# Side-chain changes in a minibinder against a BP74 N-terminal domain

A methionine sat on one strand of our target, a BP74 N-terminal domain-containing protein, in a site it shared with phenylalanines, valines and a few polar groups. Facing it was a helical minibinder of 65 residues.

The target: MEEAYFEVIDAWEDTLIIKLIDPIRIQEARDILAGRETEKTHVMGTVVKQPADYNPGWSYHLSPFSIQFFATAIEVCDGAFRDVEKYLEEVCGAFLPNCVFCPWASRLTKEVYIGDVPSDRII

The starting binder: NYKEALIELFKKILKAQGRLEVSQKEFLKVHDEFKEEYGSDNDAEIFAILMDVLKEAIKEVKAQQ

Predicted starting complex, target first:
């Protein structure tokens, strides 16, 4: 199974780690970081209401198989990383219907290797 | 194919309301209908498809004005 991890930042400077398990998505993420892809550079996916080991600062993560890169958000799925945390009980209902989160202010910052992510990092 | 059909559906919605935007309710309705036909439970993939198709539909309606 192929897997890679990436750091994502939003406009409020919070960081989230995503895990990618599809070779196509992994290449897309690397193309974004290299500047080869300049339009579909924002990160989206479905919210899972459980922490992930690789993403310890949050009570949720984005499903690894759900990750997509996009250019332009629609308001129904846009928001801040901290708002998902704050309103987690409302996610997949009135907030972020279908659990889809498409934070337009999001951007990839770097590829992360599993041993580089401190377990005590808090955002 | 399904992308062409979705483009025409969004164009019809845009023309009927006379605006170059689709409400959240209309977007979610198209999502629910397309999900049944597309056969995936990856809602983020479906949203990404619809967001791309809507952008193209807006572009085409704009070009016809």
């Amino acid at each position: 199974m192929e897997e890679a991890y990436f750091e994502v930042i939003d406009a409020w400077e919070d960081t989230l780690i995503i895990k990618l398990i599809d070779p196509i998505r992994i290449q897309e993420a690397r193309d974004i970081l290299a500047g080869r892809e300049t339009e579909k550079t924002h990160v989206m996916g479905t919210v899972v209401k459980q922490p992930a080991d690789y993403n310890p600062g949050w009570s949720y993560h984005l499903s690894p198989f759900s990750i997509q890169f996009f250019a332009t958000a629609i308001e129904v799925c846009d928001g801040a990383f901290r708002d998902v945390e704050k309103y987690l009980e409302e996610v997949c209902g009135a907030f972020l219907p279908n659990c889809v989160f498409c934070p337009w202010a999001s951007r990839l910052t770097k590829e992360v290797y599993i041993g580089d992510v401190p377990s005590d990092r808090i955002i | 194919n399904y992308k062409e059909a979705l483009i025409e559906l969004f164009k019809k919605i845009l023309k009927a309301q006379g605006r170059l935007e689709v409400s959240q309710k209309e977007f979610l309705k198209v999502h629910d209908e397309f999900k049944e036909e597309y056969g995936s439970d990856n809602d983020a993939e479906i949203f990404a498809i619809l967001m791309d198709v809507l952008k193209e539909a807006i572009k085409e309606v704009k070009a016809q004005q």

Every structure and every change in binding you will meet here was computed, and none was measured.

The binder's second helix lay against the target's Ile74, Val76 and Pro97, while its third ran across Met44, Gln68, Phe70 and Val100. Each step began from the running best and was compared with it.

## Glutamate in place of Lys55

We began on the binder's third helix, where Lys55 had no lasting contact with the target. Should glutamate take its place, the prediction ran, recognition of the target would improve. Glu55 formed a hydrogen bond with the target's Thr72, plausibly because a carboxylate readily accepts one from threonine. This design became the running best.

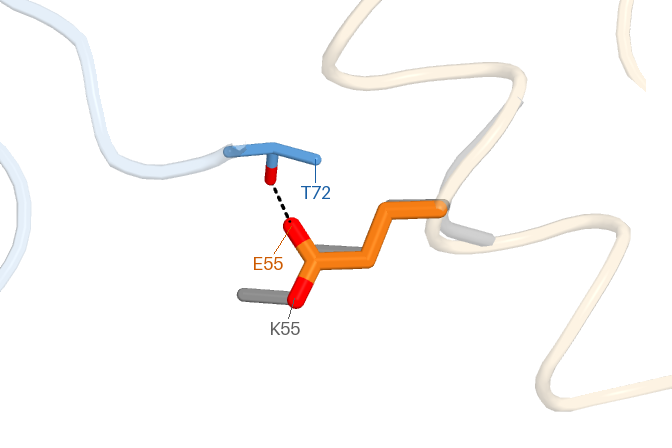
Glutamate in place of Lys55 beside the target's Thr72, with the old side chain gray, the new one orange and target residues blue. The close-ups each come from a single predicted structure, whose polar contacts are dashed; the description keeps to bonds found in a majority of the models.

## Arginine in place of Gln24, tyrosine in place of Phe47, phenylalanine in place of Ala48

The binder's Gln24 had rested on the target's Val76, Phe47 on Cys77 and Val100, and Ala48 on Gln68. The binder with arginine, tyrosine and phenylalanine at those positions was predicted to outbind the running best, and all three were carried forward.

The old contacts survived. Arg24 also reached the target's Pro97 and hydrogen-bonded to the backbone of Ala94. Tyr47 added hydrogen bonds to Asn98 and the Pro97 backbone, and Phe48 spread over Met44 and Phe70. Both polar anchoring and greater nonpolar burial may have helped, but no single change could claim the credit.

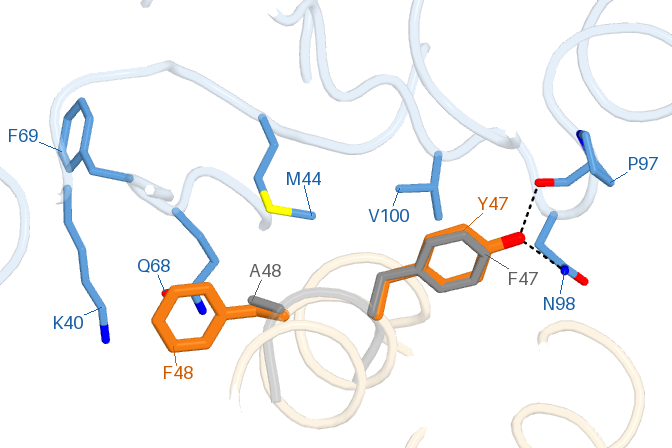
Tyrosine in place of Phe47 and phenylalanine in place of Ala48, with the target's Met44, Gln68, Pro97, Asn98 and Val100.

## Asparagine in place of His31, valine in place of Asp43, arginine in place of Met51

The binder's His31 and Asp43 both touched the target's Asn98, and Met51 nestled among Met44, Phe70, Ile74 and Cys102. With these three changes introduced, predicted affinity fell steeply, and no reliable complex emerged. Burying arginine's charge among nonpolar neighbors was a likely cost, though the changes beside Asn98 could also have mattered.

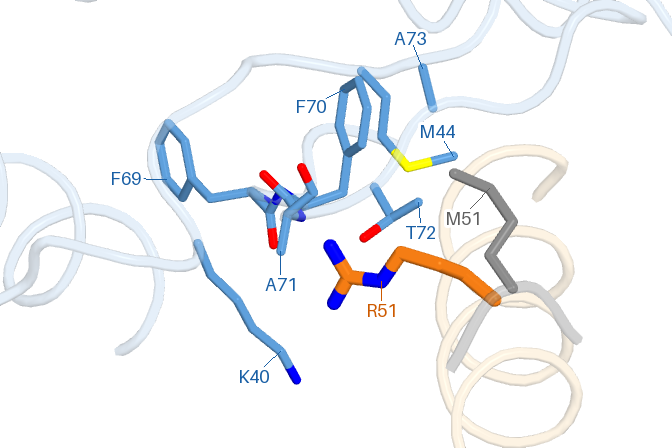
Arginine in place of Met51, laid onto the earlier pose near the target's Met44, Phe70 and Thr72.

## Aspartate in place of Phe27

The ring of the binder's Phe27 lay against the target's Ile74 and Val76. For predicted binding, aspartate there was severely harmful, leaving the binder without a convincing placement. A short, charged side chain presumably could neither cover those hydrocarbon groups nor replace the water it would shed.

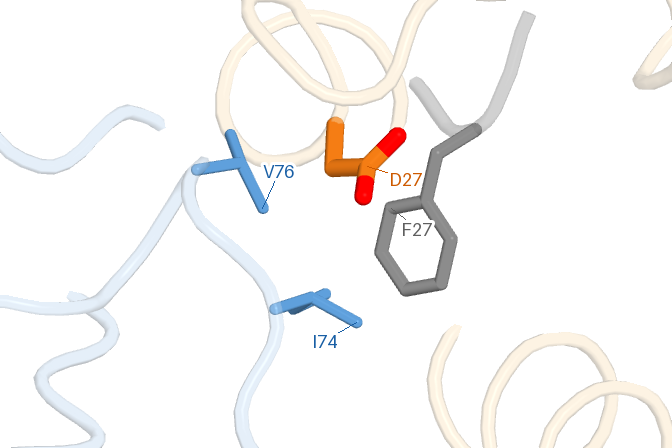
Aspartate in place of Phe27, laid onto the earlier pose beside the target's Ile74 and Val76.

## Asparagine in place of Phe27

Next, the same binder ring on the target's Ile74 and Val76 gave way to a neutral amide. The forecast for asparagine: binding far below the running best, again with no trustworthy pose. So charge alone could not explain the aspartate result. The position seemed to need size, nonpolar surface or both.

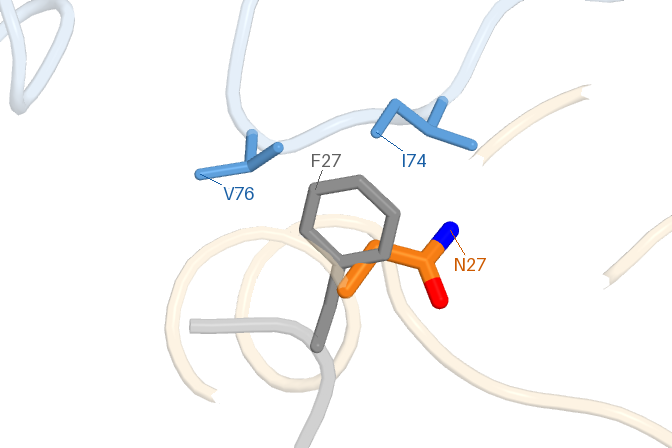
Asparagine in place of Phe27, laid onto the earlier pose beside the target's Ile74 and Val76.

## Tyrosine in place of Arg24 and Leu28, valine in place of Phe48

The binder's Arg24 and Leu28 shared the target's Val76 and Pro97, with Arg24 also bonded to Ala94, while Phe48 covered Met44, Gln68 and Phe70. Computed binding after these changes was far worse than that of the running best.

Tyr28 kept leucine's partners, but Tyr24 traded the target's Ala94 and Pro97 for hydrogen bonds to Glu75. Val48 fell short of Phe70, and the binder's Tyr47 lost its bond to the Pro97 backbone. The new bonds apparently did not repay those losses.

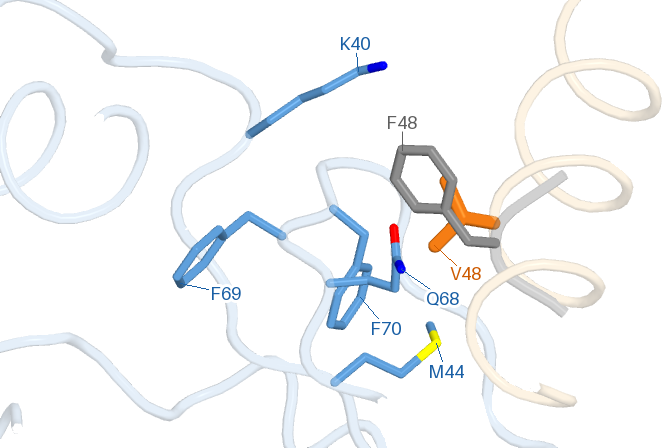
Valine in place of Phe48, with the target's Met44, Gln68 and Phe70.

## Methionine in place of Glu45, phenylalanine in place of Tyr47, serine in place of Phe48

The binder's Glu45 only grazed the target's Gln68, whereas Tyr47 bonded to Pro97 and Asn98, and Phe48 lay over Met44 and Phe70. Should all three be replaced this way, recognition was expected to deteriorate sharply. No dependable arrangement was found. Losing both the tyrosine hydroxyl and the neighboring ring may have contributed.

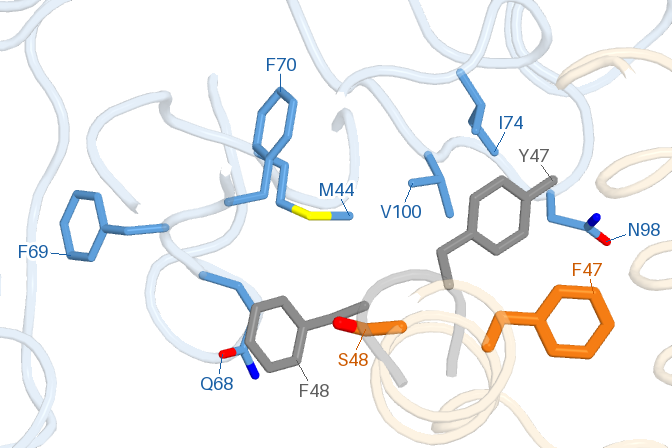
Phenylalanine in place of Tyr47 and serine in place of Phe48, laid onto the earlier pose near the target's Met44, Phe70 and Asn98.

## Isoleucine in place of Ser40, alanine in place of Met51

Ser40, in a binder loop, had no steady partner, while Met51 filled the space among the target's Met44, Phe70, Ile74 and Cys102. The binder with isoleucine and alanine there was predicted to underperform the running best. Ile40 found no partner either, and Ala51 retained only Phe70. A methyl group probably left that space underfilled, although the loop change was a confounder.

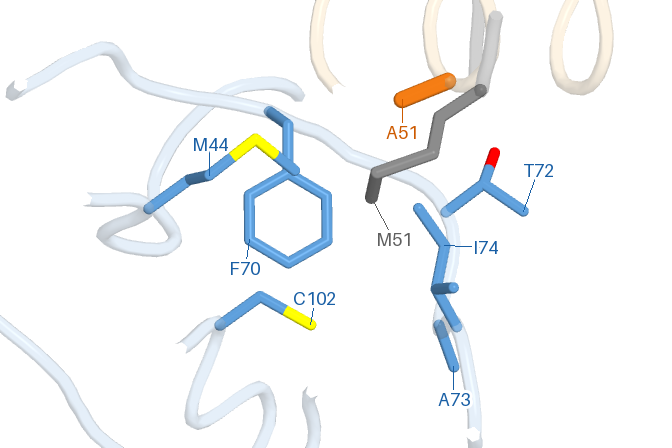
Alanine in place of Met51, with the target's Met44, Phe70, Ile74 and Cys102.

## Glutamate in place of Arg24, aspartate in place of Glu45, arginine in place of Tyr47

The binder's Arg24 bonded to the target's Ala94, Glu45 skimmed Gln68, and Tyr47 leaned on Cys77, Asn98 and Val100. With the three changes introduced, modelled affinity dropped heavily and the docking became uncertain. Glutamate could not ordinarily donate a hydrogen bond as arginine had, and Arg47 brought charge to a partly nonpolar patch. Either might have hurt.

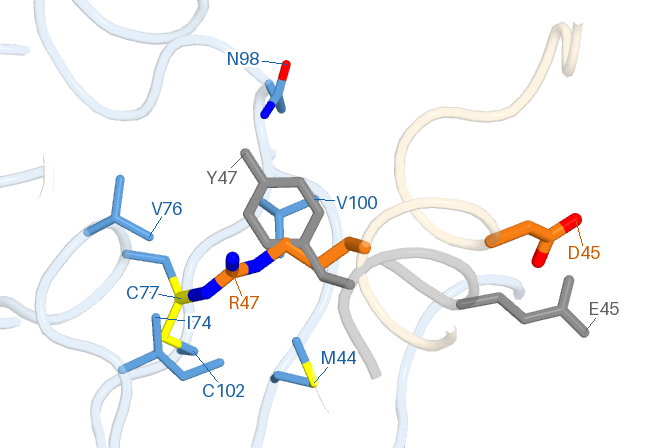
Arginine in place of Tyr47 and aspartate in place of Glu45, with the target's Cys77, Asn98 and Val100.

## Tyrosine in place of Arg24, phenylalanine in place of Tyr47, glycine in place of Phe48

Here the binder's Arg24 and Tyr47 had been bonding to the target's Ala94, Pro97 and Asn98, with Phe48 against Met44, Gln68 and Phe70. For predicted binding, this combination was very harmful and yielded no credible complex. It altered all three positions gained together earlier, and glycine may also have loosened the helix.

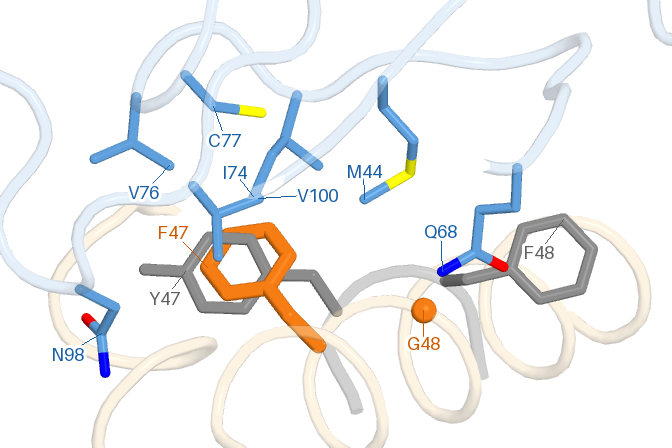
Phenylalanine in place of Tyr47 and glycine in place of Phe48, with the target's Met44, Gln68, Asn98 and Val100.

## Serine in place of Leu28, leucine in place of Glu55

The binder's Leu28 sat on the target's Val76 and Pro97, and Glu55 by now only brushed Thr72. Serine and leucine on the binder: computed binding sharply down, with no settled pose. Serine likely left a nonpolar patch uncovered, and leucine offered threonine no hydrogen bond, but the two effects could not be separated.

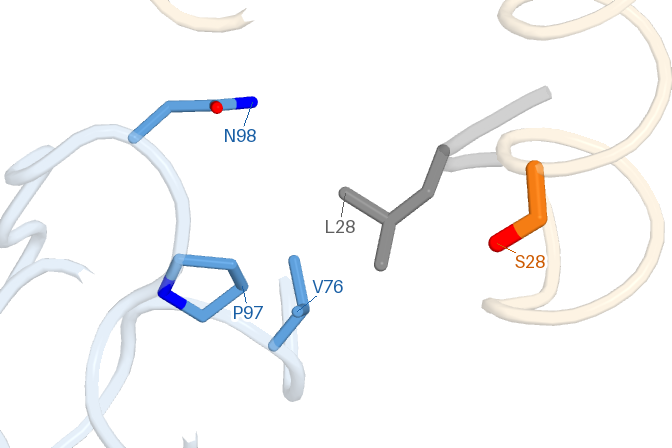
Serine in place of Leu28, with the target's Val76, Pro97 and Asn98.

## Glutamate in place of Asp43, tryptophan in place of Glu45, isoleucine in place of Tyr47

The binder's Asp43 and Tyr47 both met the target's Asn98, and Glu45 lay at the fringe of Gln68. Predicted binding after these changes was much worse than that of the running best, and the binder could not be placed reliably. Isoleucine lacked tyrosine's reach and hydroxyl, which was one possible cause among the three.

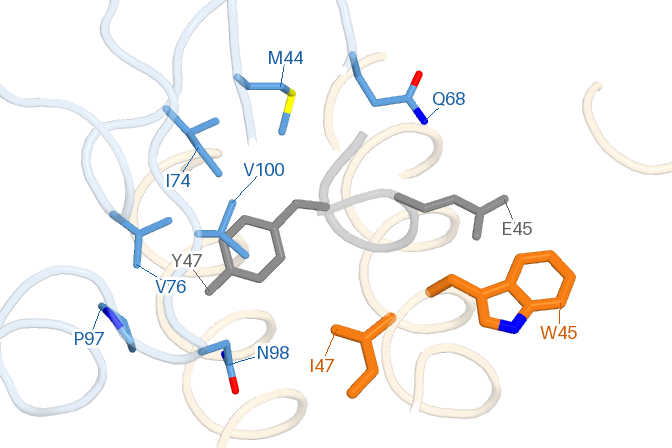
Isoleucine in place of Tyr47 and tryptophan in place of Glu45, laid onto the earlier pose near the target's Gln68, Pro97 and Asn98.

## Alanine in place of Met51, glutamate in place of Asp52

Beside the binder's Met51, in its nonpolar niche, Asp52 made a salt bridge with the target's Lys40. Should both changes be made, the model indicated, recognition would deteriorate. Glu52 preserved the bridge, but Ala51 touched only Ile74, and the binder's Phe48 slipped off the target's Met44. Both Ala51 designs had now lost ground, which pointed toward the missing methionine.

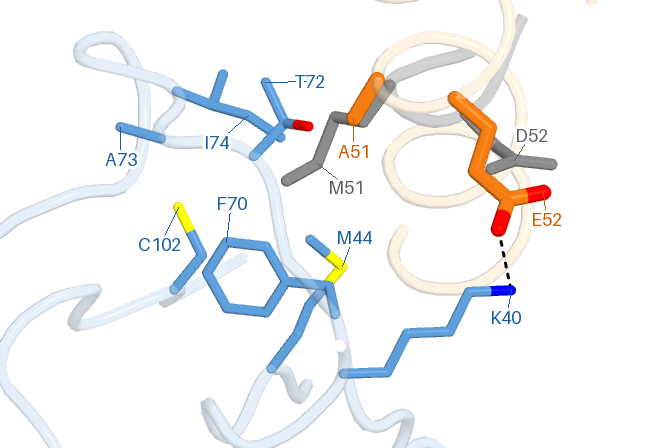
Alanine in place of Met51 and glutamate in place of Asp52, with the target's Lys40, Met44, Phe70 and Ile74.

## Tyrosine in place of Met51

This step changed only the binder's Met51, amid the target's Met44, Phe70, Ile74 and Cys102. The binder with tyrosine was predicted to fall far short of the running best and had no well-defined pose. With alanine apparently too small and arginine charged, tyrosine was perhaps too bulky and rigid for a space that suited a flexible, nonpolar chain.

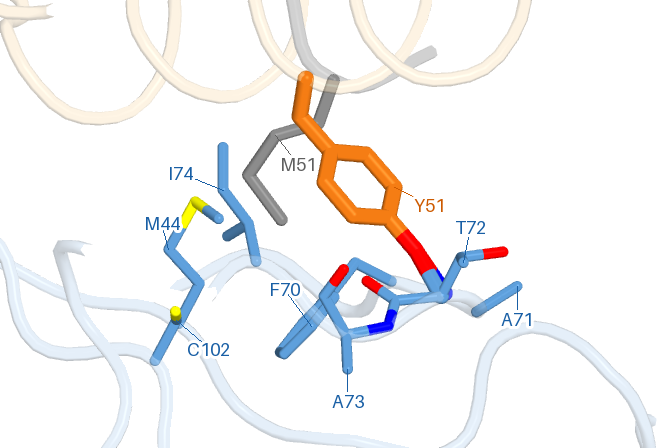
Tyrosine in place of Met51, with the target's Met44, Phe70, Ile74 and Cys102.

## Alanine in place of Glu45

The binder's Glu45 had only a glancing contact with the target's Gln68. With alanine introduced, predicted affinity plunged, and no believable complex remained. The contacts did not explain this. It also meant that the earlier combinations replacing Glu45 might have suffered from that change alone.

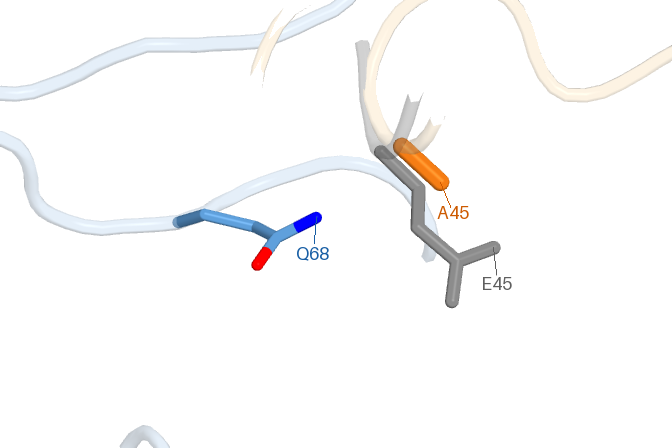
Alanine in place of Glu45, with the target's Gln68.

## Isoleucine in place of Leu9 and Ser40

Neither Leu9, on the binder's first helix, nor its Ser40 engaged the target steadily. For computed binding, isoleucine at both was essentially inconsequential, and the running best stayed. Neither new side chain found a partner. This further implicated Ala51 in the earlier loss alongside Ile40.

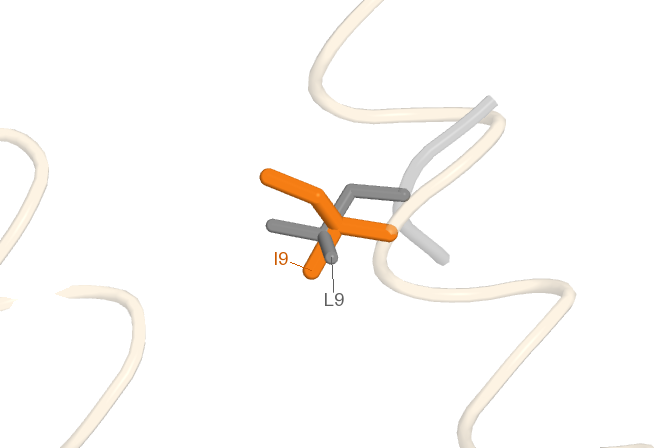
Isoleucine in place of Leu9, with no target residue near enough to draw.

## Aspartate in place of Glu55

We returned to the binder's Glu55 and its light touch on the target's Thr72. The prediction for aspartate: binding about flat, so glutamate was retained. Asp55 hydrogen-bonded to Thr72, suggesting that either carboxylate could serve.

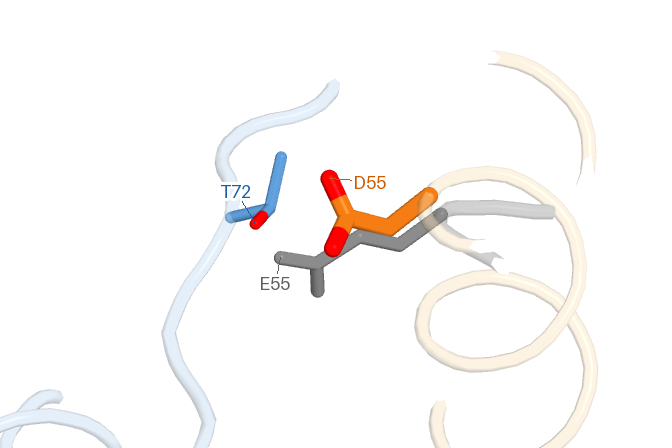
Aspartate in place of Glu55, with the target's Thr72.

## Isoleucine in place of Leu9, glutamate in place of Asp52

The binder's Leu9 stood clear of the target, while Asp52 paired with the target's Lys40. Predicted binding after both changes was better than that of the running best, and both were kept.

Ile9 made no steady contact, Glu52 maintained the salt bridge, and the binder's Asn42 lost its hydrogen bond to the target's Phe65 backbone. Since Ile9 had been part of a neutral pair, glutamate's longer reach was a plausible cause, but neither change was tried alone and the contacts showed no clear gain.

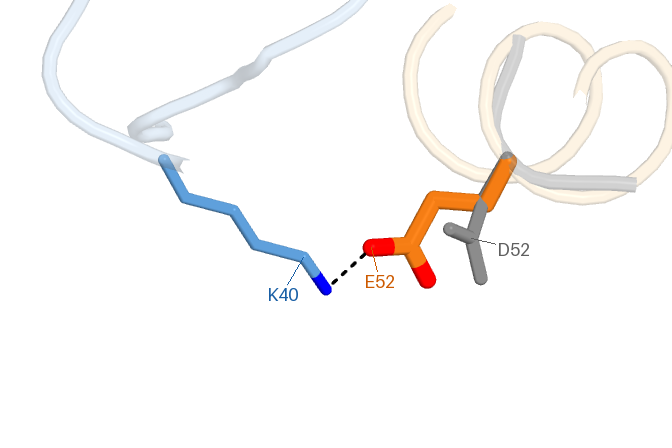
Glutamate in place of Asp52, with the target's Lys40.

## What this target asked of a binder

That design was the best overall: NYKEALIEIFKKILKAQGRLEVSRKEFLKVHDEFKEEYGSDNDAEIYFILMEVLEEAIKEVKAQQ

It carried Ile9, Arg24, Tyr47, Phe48, Glu52 and Glu55, had a confidently modelled interface, and was predicted to bind far better than the starting binder.

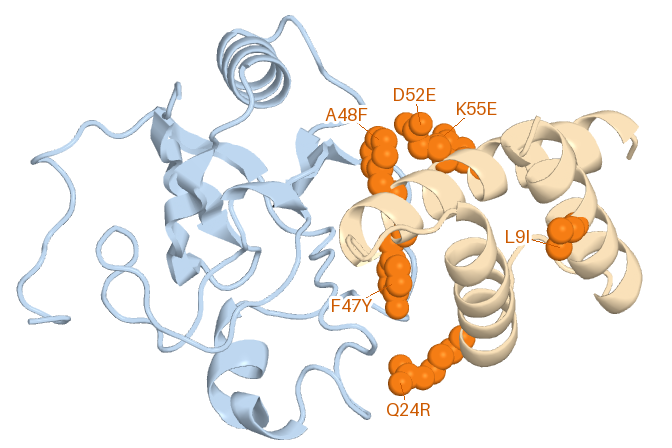
The final complex, with the target pale blue, the binder pale orange and side chains that differ from the start as orange spheres.

The predictions favored a closely fitted nonpolar center: the binder's Phe27 and Leu28 over the target's Ile74, Val76 and Pro97, and its Phe48 and Met51 over Met44 and Phe70. Around that center they favored hydrogen-bond donors, Arg24 and Tyr47, facing the target's Ala94, Pro97 and Asn98, and carboxylates at binder positions 52 and 55 for the target's Lys40 and Thr72. The case for positions 24, 28, 47, 48 and 52 rested on combined changes.

Single changes argued against small polar residues at binder position 27, tyrosine at 51 and, for unexplained reasons, alanine at 45. Less directly, the predictions disfavored shrinking positions 48 and 51, or putting charge into that nonpolar center.